The target is a YafQ family toxin from a Synergistaceae bacterium, part of a type II toxin-antitoxin system.

Target sequence: MRSVRQTRQTAAFKRDFKREIKRASRHILKERLWGVVAALTMGSPLDPSYRDHPLGGNWRGHRECHIAPDLLLLYYLSEDALTLVRLGSHAELFGL

Starting antibody Fv: VH: QVQLVQSGAEVKKPGASVKLSCKASGYTSTNYKVHWVRQAPGQSLEWLGWIHFESGITQYSQKFQDRVTITRDTSARTSYMELSSLRSGDTAVYFCARTTDNPEEGFIAYWGKGTLVTVSS VL: DIQMTQSPDSLAVSLGERATINCKSSQSLFLSSNGKNYLAWYQQKPGQPPKVLIYWASTRYSGVPDRFSASGSGTDFTLTISSLQAADVAVYYCHQYLSIRDTFGQGTKVEIK

A model of the two together, with the target as the first chain:
């Protein structure tokens, strides 16, 4: 059985992405961010270096992975969709 | 303090749908969940689902997943819950409830006063 | 889904005496990464919405009187009212918020004996 997830983006993610692409880490976005998106839509495992893990509390049901040391992707994964929720530093996403 | 203002009581016939609203007042971030919980007369609390306000992601009780839809309007700070194919057993008070906006806490801290929905022929 | 079972279903306690309510979950509510139990307690008086008393199994919410305390970890949790007052007549619910779908206990009605 072949299953390829649809990719979705929140309004917040779109704003986050516009901010991050103006910074000096554009090659990180092209390689690591879209690499994660490709793997998750295909159902492939992520490299351990992404430190992918589930979130709790208010983010329960969401996951985070590390695009770079200070760049996080928050996402939600269902059977048929990958939703990109936020992209940014720990301080920007969690407030401390 | 956060206050949740719910829409007014509804009287419906079997087979109809109802859409309830829940507006948050006061300044808050969008990193919180809104829960919908109902209580039939004399009965226990029954969880219907939640919506994560920022992401729009929902999760529903297995019992209600075919009949309930939870949405939100971020600019209006309002969540909506729609229940379709109403039957007399759906007569209850419907609460909206909200977590704190602290991402680590996750417990329900704020409750609306509830909206009575009566389903009768 | 995680099932939540409270005991007893109802409880009659004399004014000034201790009331004890138990809650059991079908799965552990302990998250080892942060050391927290994702269990909350709510009080509901007749005609009112619920109010939070306790979160993280044992942390008292702001403004909740000291006579309310709670303990437990994993699957077994307890709410205690050390000296019951008339204002404490209510139904008490436990609630797990660890899994993706929330569940409430069936409630425990506390009355004056």

The site comprises the loop from P54 to H62, loop residue T10, strand residues Y76, T83, V85 and R86, and helical L93 and F94. Target residues have no prefix, while H: and L: mark the antibody's heavy and light chains, each numbered sequentially. All structures and effects on binding are computed, not measured.

What H:T100R/L:Y97F/L:L98N does to predicted binding, relative to the starting design, is essentially nothing. H:100 in CDR-H3 and L:97 in CDR-L3 still hydrogen-bond to N58 and R60, respectively, and L:98 still grazes R60. Both bonds use the antibody's backbone, which probably explains the tolerance.

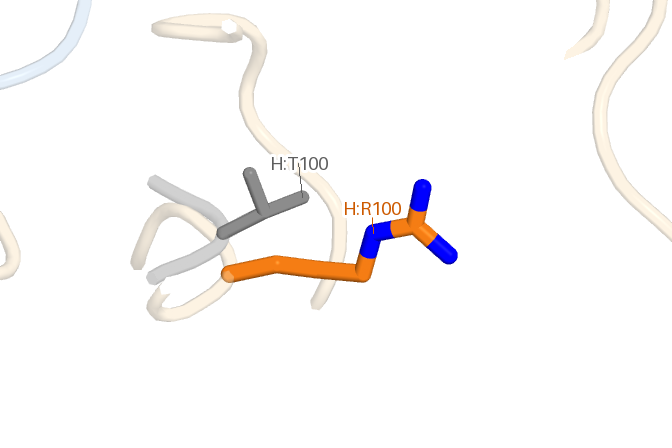
H:T100R, with no target residue near enough to draw; close-ups show old side chains in gray, new ones in orange and target residues in blue. Each close-up shows one of several predicted models, with close polar atoms joined by dashes; the text counts only contacts that most of the models share.

The thing to know about H:H52N/H:E54N is that it greatly strengthens the predicted interaction. In CDR-H2, H:N52 keeps the histidine's contacts with W59 and H62 and adds a hydrogen bond to the N58 backbone. H:N54 gives up the R86 salt bridge and rests against W59. Nearby, H:N31 gains a bond to the L93 backbone, though some other contacts lapse. Compact amides may fit this loop better, but neither change is isolated. Both enter the running best.

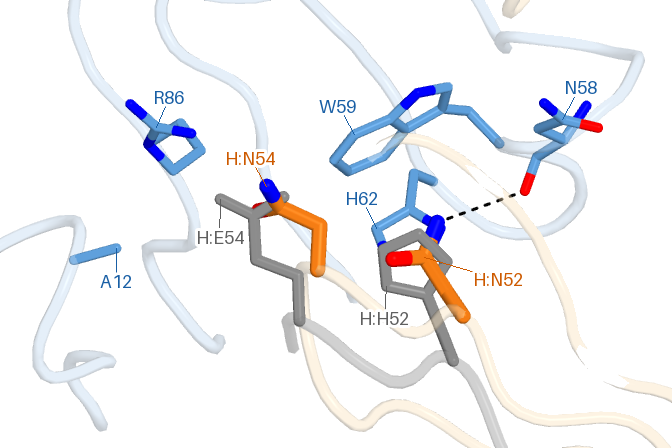
H:H52N/H:E54N with target A12, N58, W59, H62 and R86.

H:P103L/L:L98F is predicted to bind far less tightly than the running best. H:P103 in CDR-H3 shares a backbone hydrogen bond with N58 and lies against F94 and L96, while L:L98 only brushes R60. The variant cannot be placed reliably. Leucine may be too long here, though the phenylalanine could contribute.

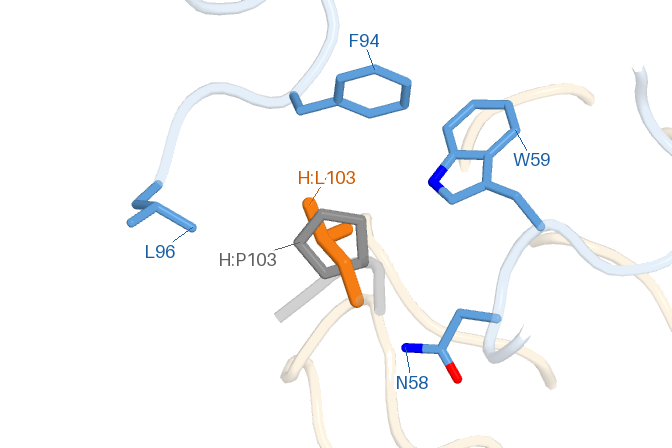
H:P103L with target N58, W59, F94 and L96.

What H:P103T/H:E104S/L:L31F does to predicted binding is reduce it. H:T103 keeps the N58 bond but trades F94 and L96 for W59, and H:N102 loses its backbone bond to N58. H:104 still skims G57, and L:F31 in CDR-L1 just reaches P54. A looser CDR-H3 may be responsible.

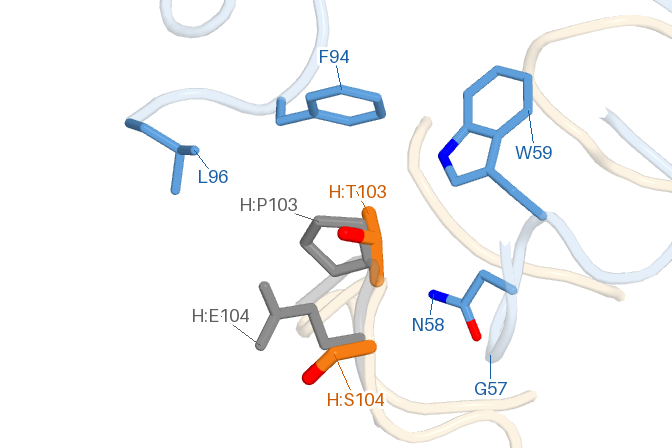
H:P103T/H:E104S with target G57, N58, W59, F94 and L96.

H:Y32M/H:E104I/L:Y38T weakens the modelled interaction. H:32 and H:104 remain marginal to N58 and G57, and L:38 has no steady contact either way. H:N31 loses its bond to L93, but the contacts otherwise explain little.

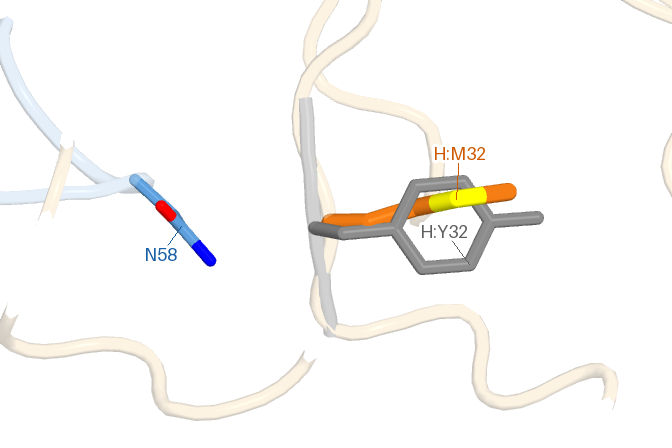
H:Y32M with target N58.

H:I57L/L:L98T is expected to bind far less tightly. H:I57 in CDR-H2 lies against H62 and Y76, L:L98 is peripheral, and the variant has no dependable pose. Isoleucine's branch near the backbone may suit this surface better, but the changes are not separated.

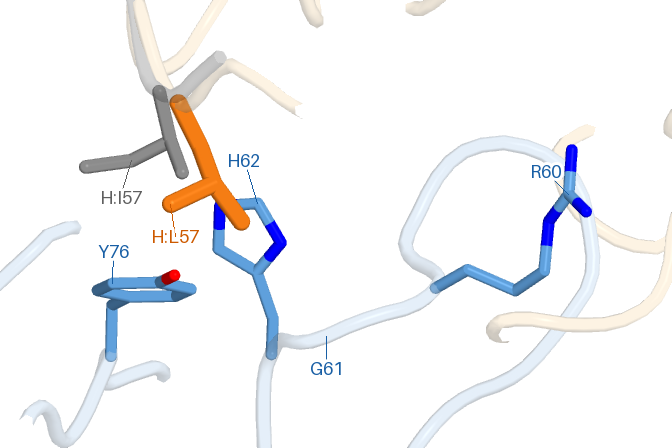
H:I57L, overlaid on the earlier design's pose, with target R60, G61, H62 and Y76.

What H:N31K/L:D102N does to predicted binding is reduce it sharply. H:N31 in CDR-H1 bonds to N58 and to the backbones of L93 and F94, while L:D102 in CDR-L3 forms a salt bridge with R60. The variant's placement is uncertain. Replacing a short amide and removing the charge facing R60 could each be costly.

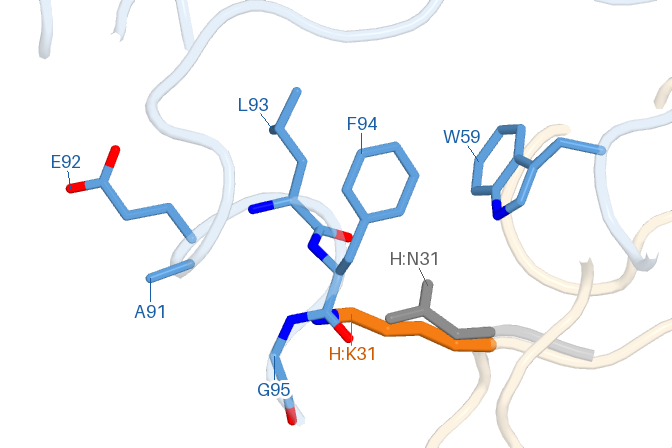
H:N31K, overlaid on the earlier design's pose, with target W59 and A91 through G95.

H:T99Y/L:Y38V greatly weakens the predicted interaction. H:T99 in CDR-H3 sits against N58 and hydrogen-bonds to it, whereas L:Y38 makes no steady contact. No reliable pose emerges, plausibly because a tyrosine ring cannot fit where the small threonine does.

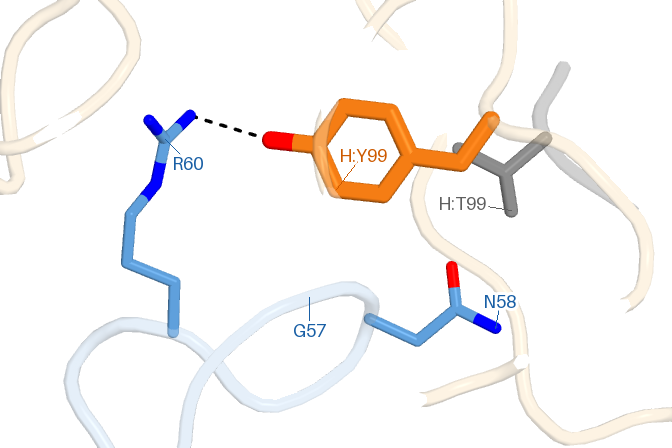
H:T99Y with target G57, N58 and R60.

H:K33M/H:P103T/L:L31F is predicted to bind more tightly. In CDR-H1, H:K33 touches N58 but puts a positive charge near R60; neutral H:M33 nestles against both. H:T103 keeps the N58 bond and F94, exchanging L96 for W59, and L:F31 gains contact with G56. The last two changes also appeared in a weaker variant with H:E104S, so relief of charge repulsion is a plausible but unproven cause. All three join the running best.

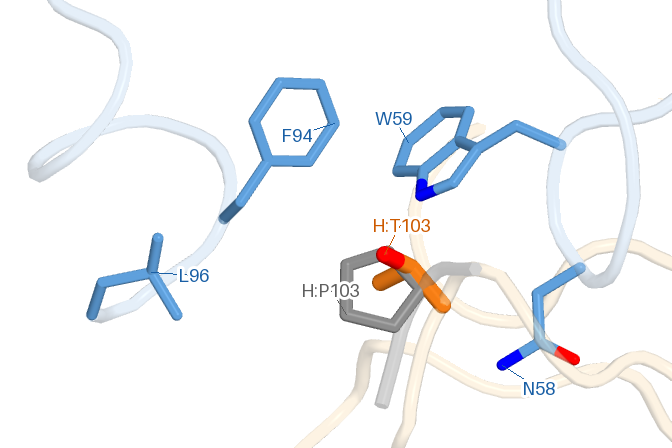
H:P103T with target N58, W59, F94 and L96.

What H:I57L/L:D102R does to predicted binding is reduce it. H:L57 keeps H62 and Y76 but swaps T83 for G61. L:R102 replaces the R60 salt bridge with a glancing approach between like charges. H:M33 loses R60, L:F31 loses G56 and H:Q59 loses a hydrogen bond to Y76, although L:I100 gains R60. Charge reversal is a likely contributor.

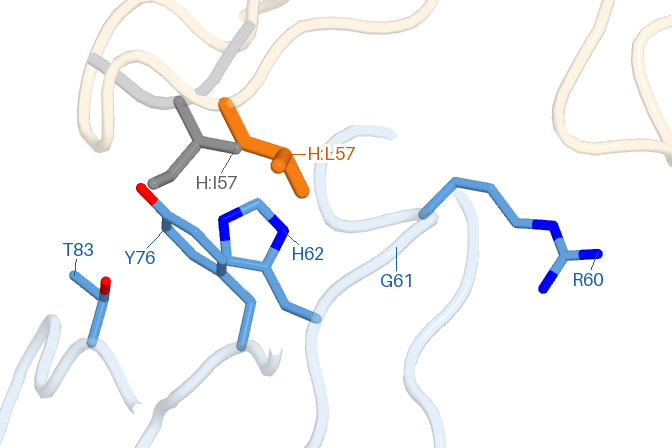
H:I57L with target R60, G61, H62, Y76 and T83.

The thing to know about H:Y32Q/L:R101T is that it leaves the predicted interaction about the same. H:32 still only grazes N58, and L:101 has no steady contact. H:T99 and H:T103 gain packing with N58 while the H:Q59 bond to Y76 disappears, perhaps an even exchange.

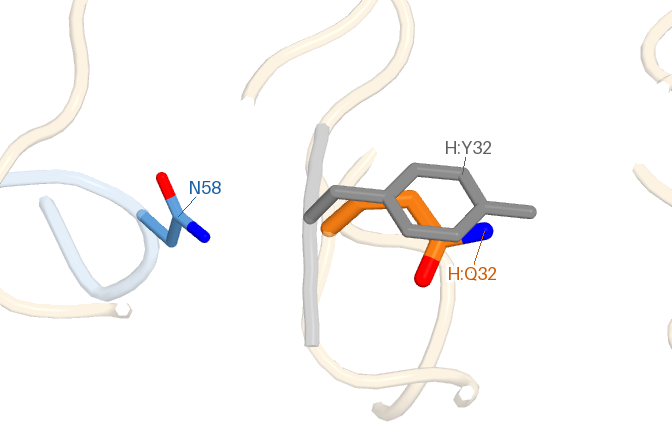
H:Y32Q with target N58.

L:L98S/L:S99T may well bind as tightly as the running best, by prediction. L:98 stays at the fringe of R60, and L:99 keeps its backbone bond to it, which needs no particular side chain. A new backbone bond from H:G106 to R60 brings no evident benefit.

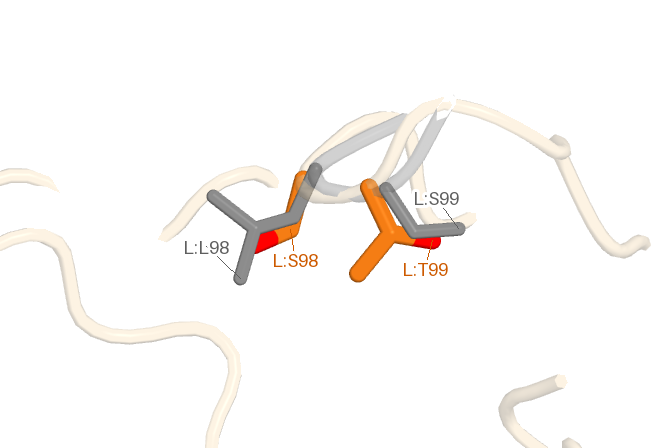
L:L98S/L:S99T, with no target residue near enough to draw.

What H:T103V/L:L98F does to predicted binding is essentially nothing. Valine, shaped like threonine, preserves the N58 bond and the W59 and F94 contacts, so the hydroxyl seems dispensable. L:F98 merely brushes R60, and its tolerance here points to H:P103L as the likelier cause of that earlier loss.

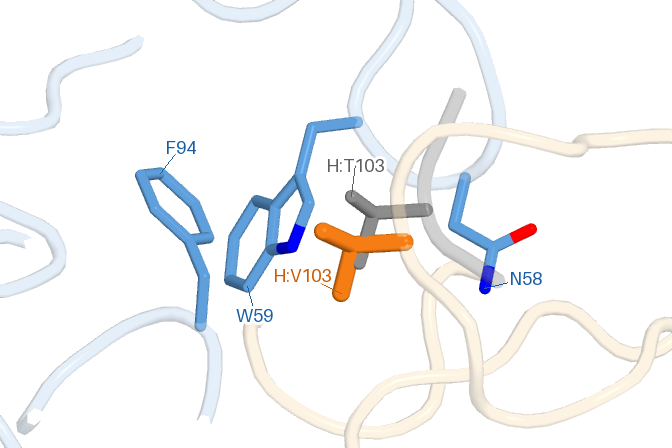
H:T103V with target N58, W59 and F94.

H:S55Q/H:G106I/L:Y97E greatly weakens the modelled interaction. H:S55 in CDR-H2 bonds to H62 and fits against V85, H:G106 in CDR-H3 skims G57, N58 and R60, and L:Y97 offers R60 its backbone. The variant cannot be positioned with confidence. Enlarging either small residue could crowd the interface.

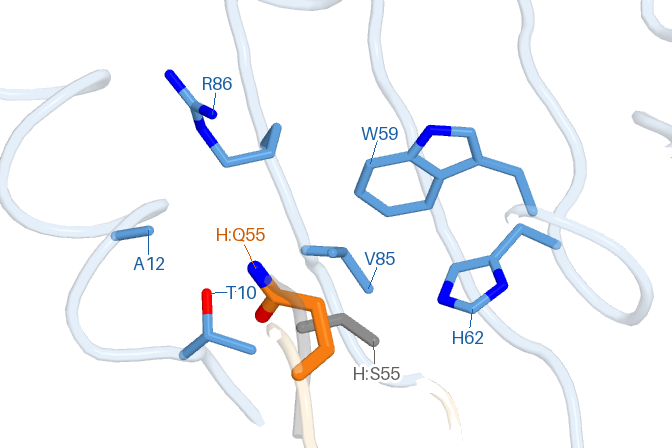
H:S55Q with target T10, A12, W59, H62, V85 and R86.

H:M33L/H:T103P is expected to bind about as tightly as the running best. H:L33 keeps N58 but not R60, the restored proline keeps the N58 bond and F94 but not W59, and L:Y97 loses its R60 bond. This suggests that being uncharged matters more at H:33 than being methionine.

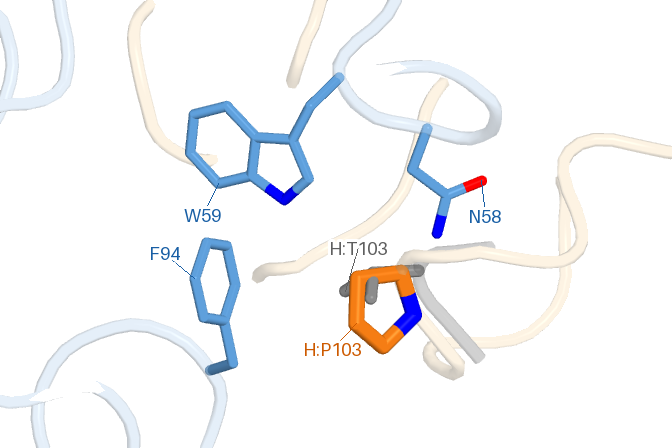
H:T103P with target N58, W59 and F94.

What H:N54F/H:G106R does to predicted binding is reduce it sharply, leaving no trustworthy pose. Phenylalanine adds bulk where H:N54 meets W59, and arginine brings bulk and positive charge where H:G106 skirts R60. Both replacements of this glycine accompany large losses, though neither is tested alone.

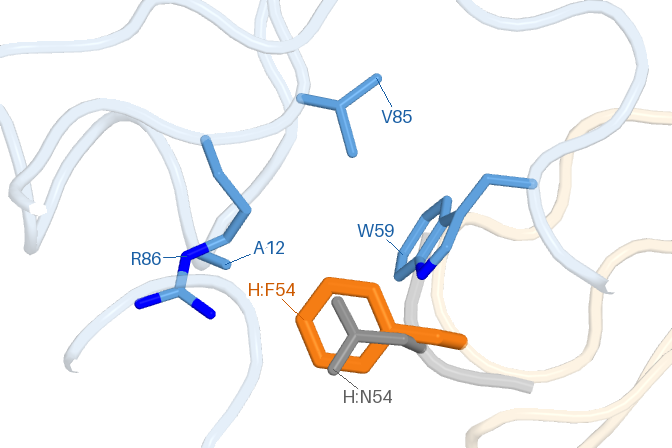
H:N54F with target A12, W59, V85 and R86.

H:T100H/L:I100D leaves the predicted interaction much as it is. H:100 again keeps its backbone bond to N58. L:D100 turns faint contact with R60 and G61 into a hydrogen bond to the G61 backbone, perhaps offset by the lost bonds from H:Q59 to Y76 and L:Y97 to R60.

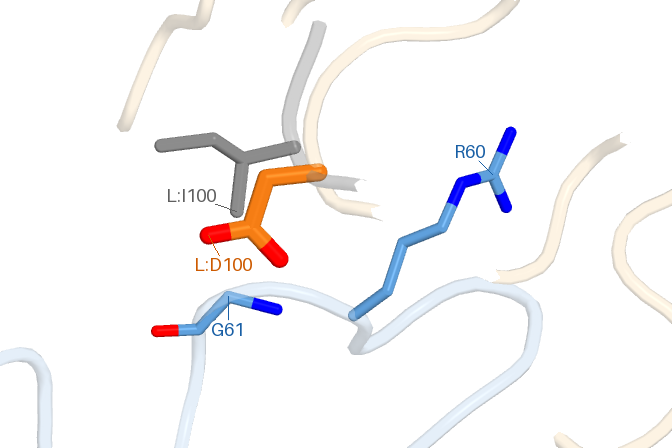
L:I100D with target R60 and G61.

The best design overall carries H:K33M/H:H52N/H:E54N/H:P103T/L:L31F. It has a confidently modelled interface and is predicted to bind far better than the start.

Final sequence: VH: QVQLVQSGAEVKKPGASVKLSCKASGYTSTNYMVHWVRQAPGQSLEWLGWINFNSGITQYSQKFQDRVTITRDTSARTSYMELSSLRSGDTAVYFCARTTDNTEEGFIAYWGKGTLVTVSS VL: DIQMTQSPDSLAVSLGERATINCKSSQSLFFSSNGKNYLAWYQQKPGQPPKVLIYWASTRYSGVPDRFSASGSGTDFTLTISSLQAADVAVYYCHQYLSIRDTFGQGTKVEIK

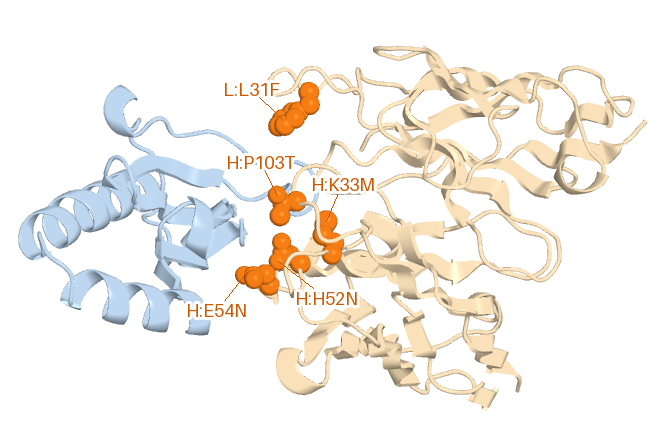
The final complex, with the target pale blue, the binder pale orange and changed side chains as orange spheres.

The predictions favor a binder that surrounds the target loop from N58 to H62. N58 takes hydrogen bonds from H:N52 and H:T99, and from the backbones of H:31, H:100 and H:103. W59 suits the compact amides of H:N52 and H:N54, and the R86 salt bridge is dispensable. R60 is best met by acidic L:D102, the CDR-L3 backbone and an uncharged, hydrophobic residue at H:33. Small H:S55 and branched H:I57 cover H62 and the adjoining strands, while proline, threonine or valine at H:103 reaches F94. Side chains at H:100 and L:97 through L:101 have more freedom, although extra contacts there bring no predicted gain.

With the caution that every change was tested in combination, the predictions disfavor positive charge near R60, leucine at H:57 or H:103, replacing H:E104, and larger side chains at H:31, H:54, H:55, H:99 or H:106.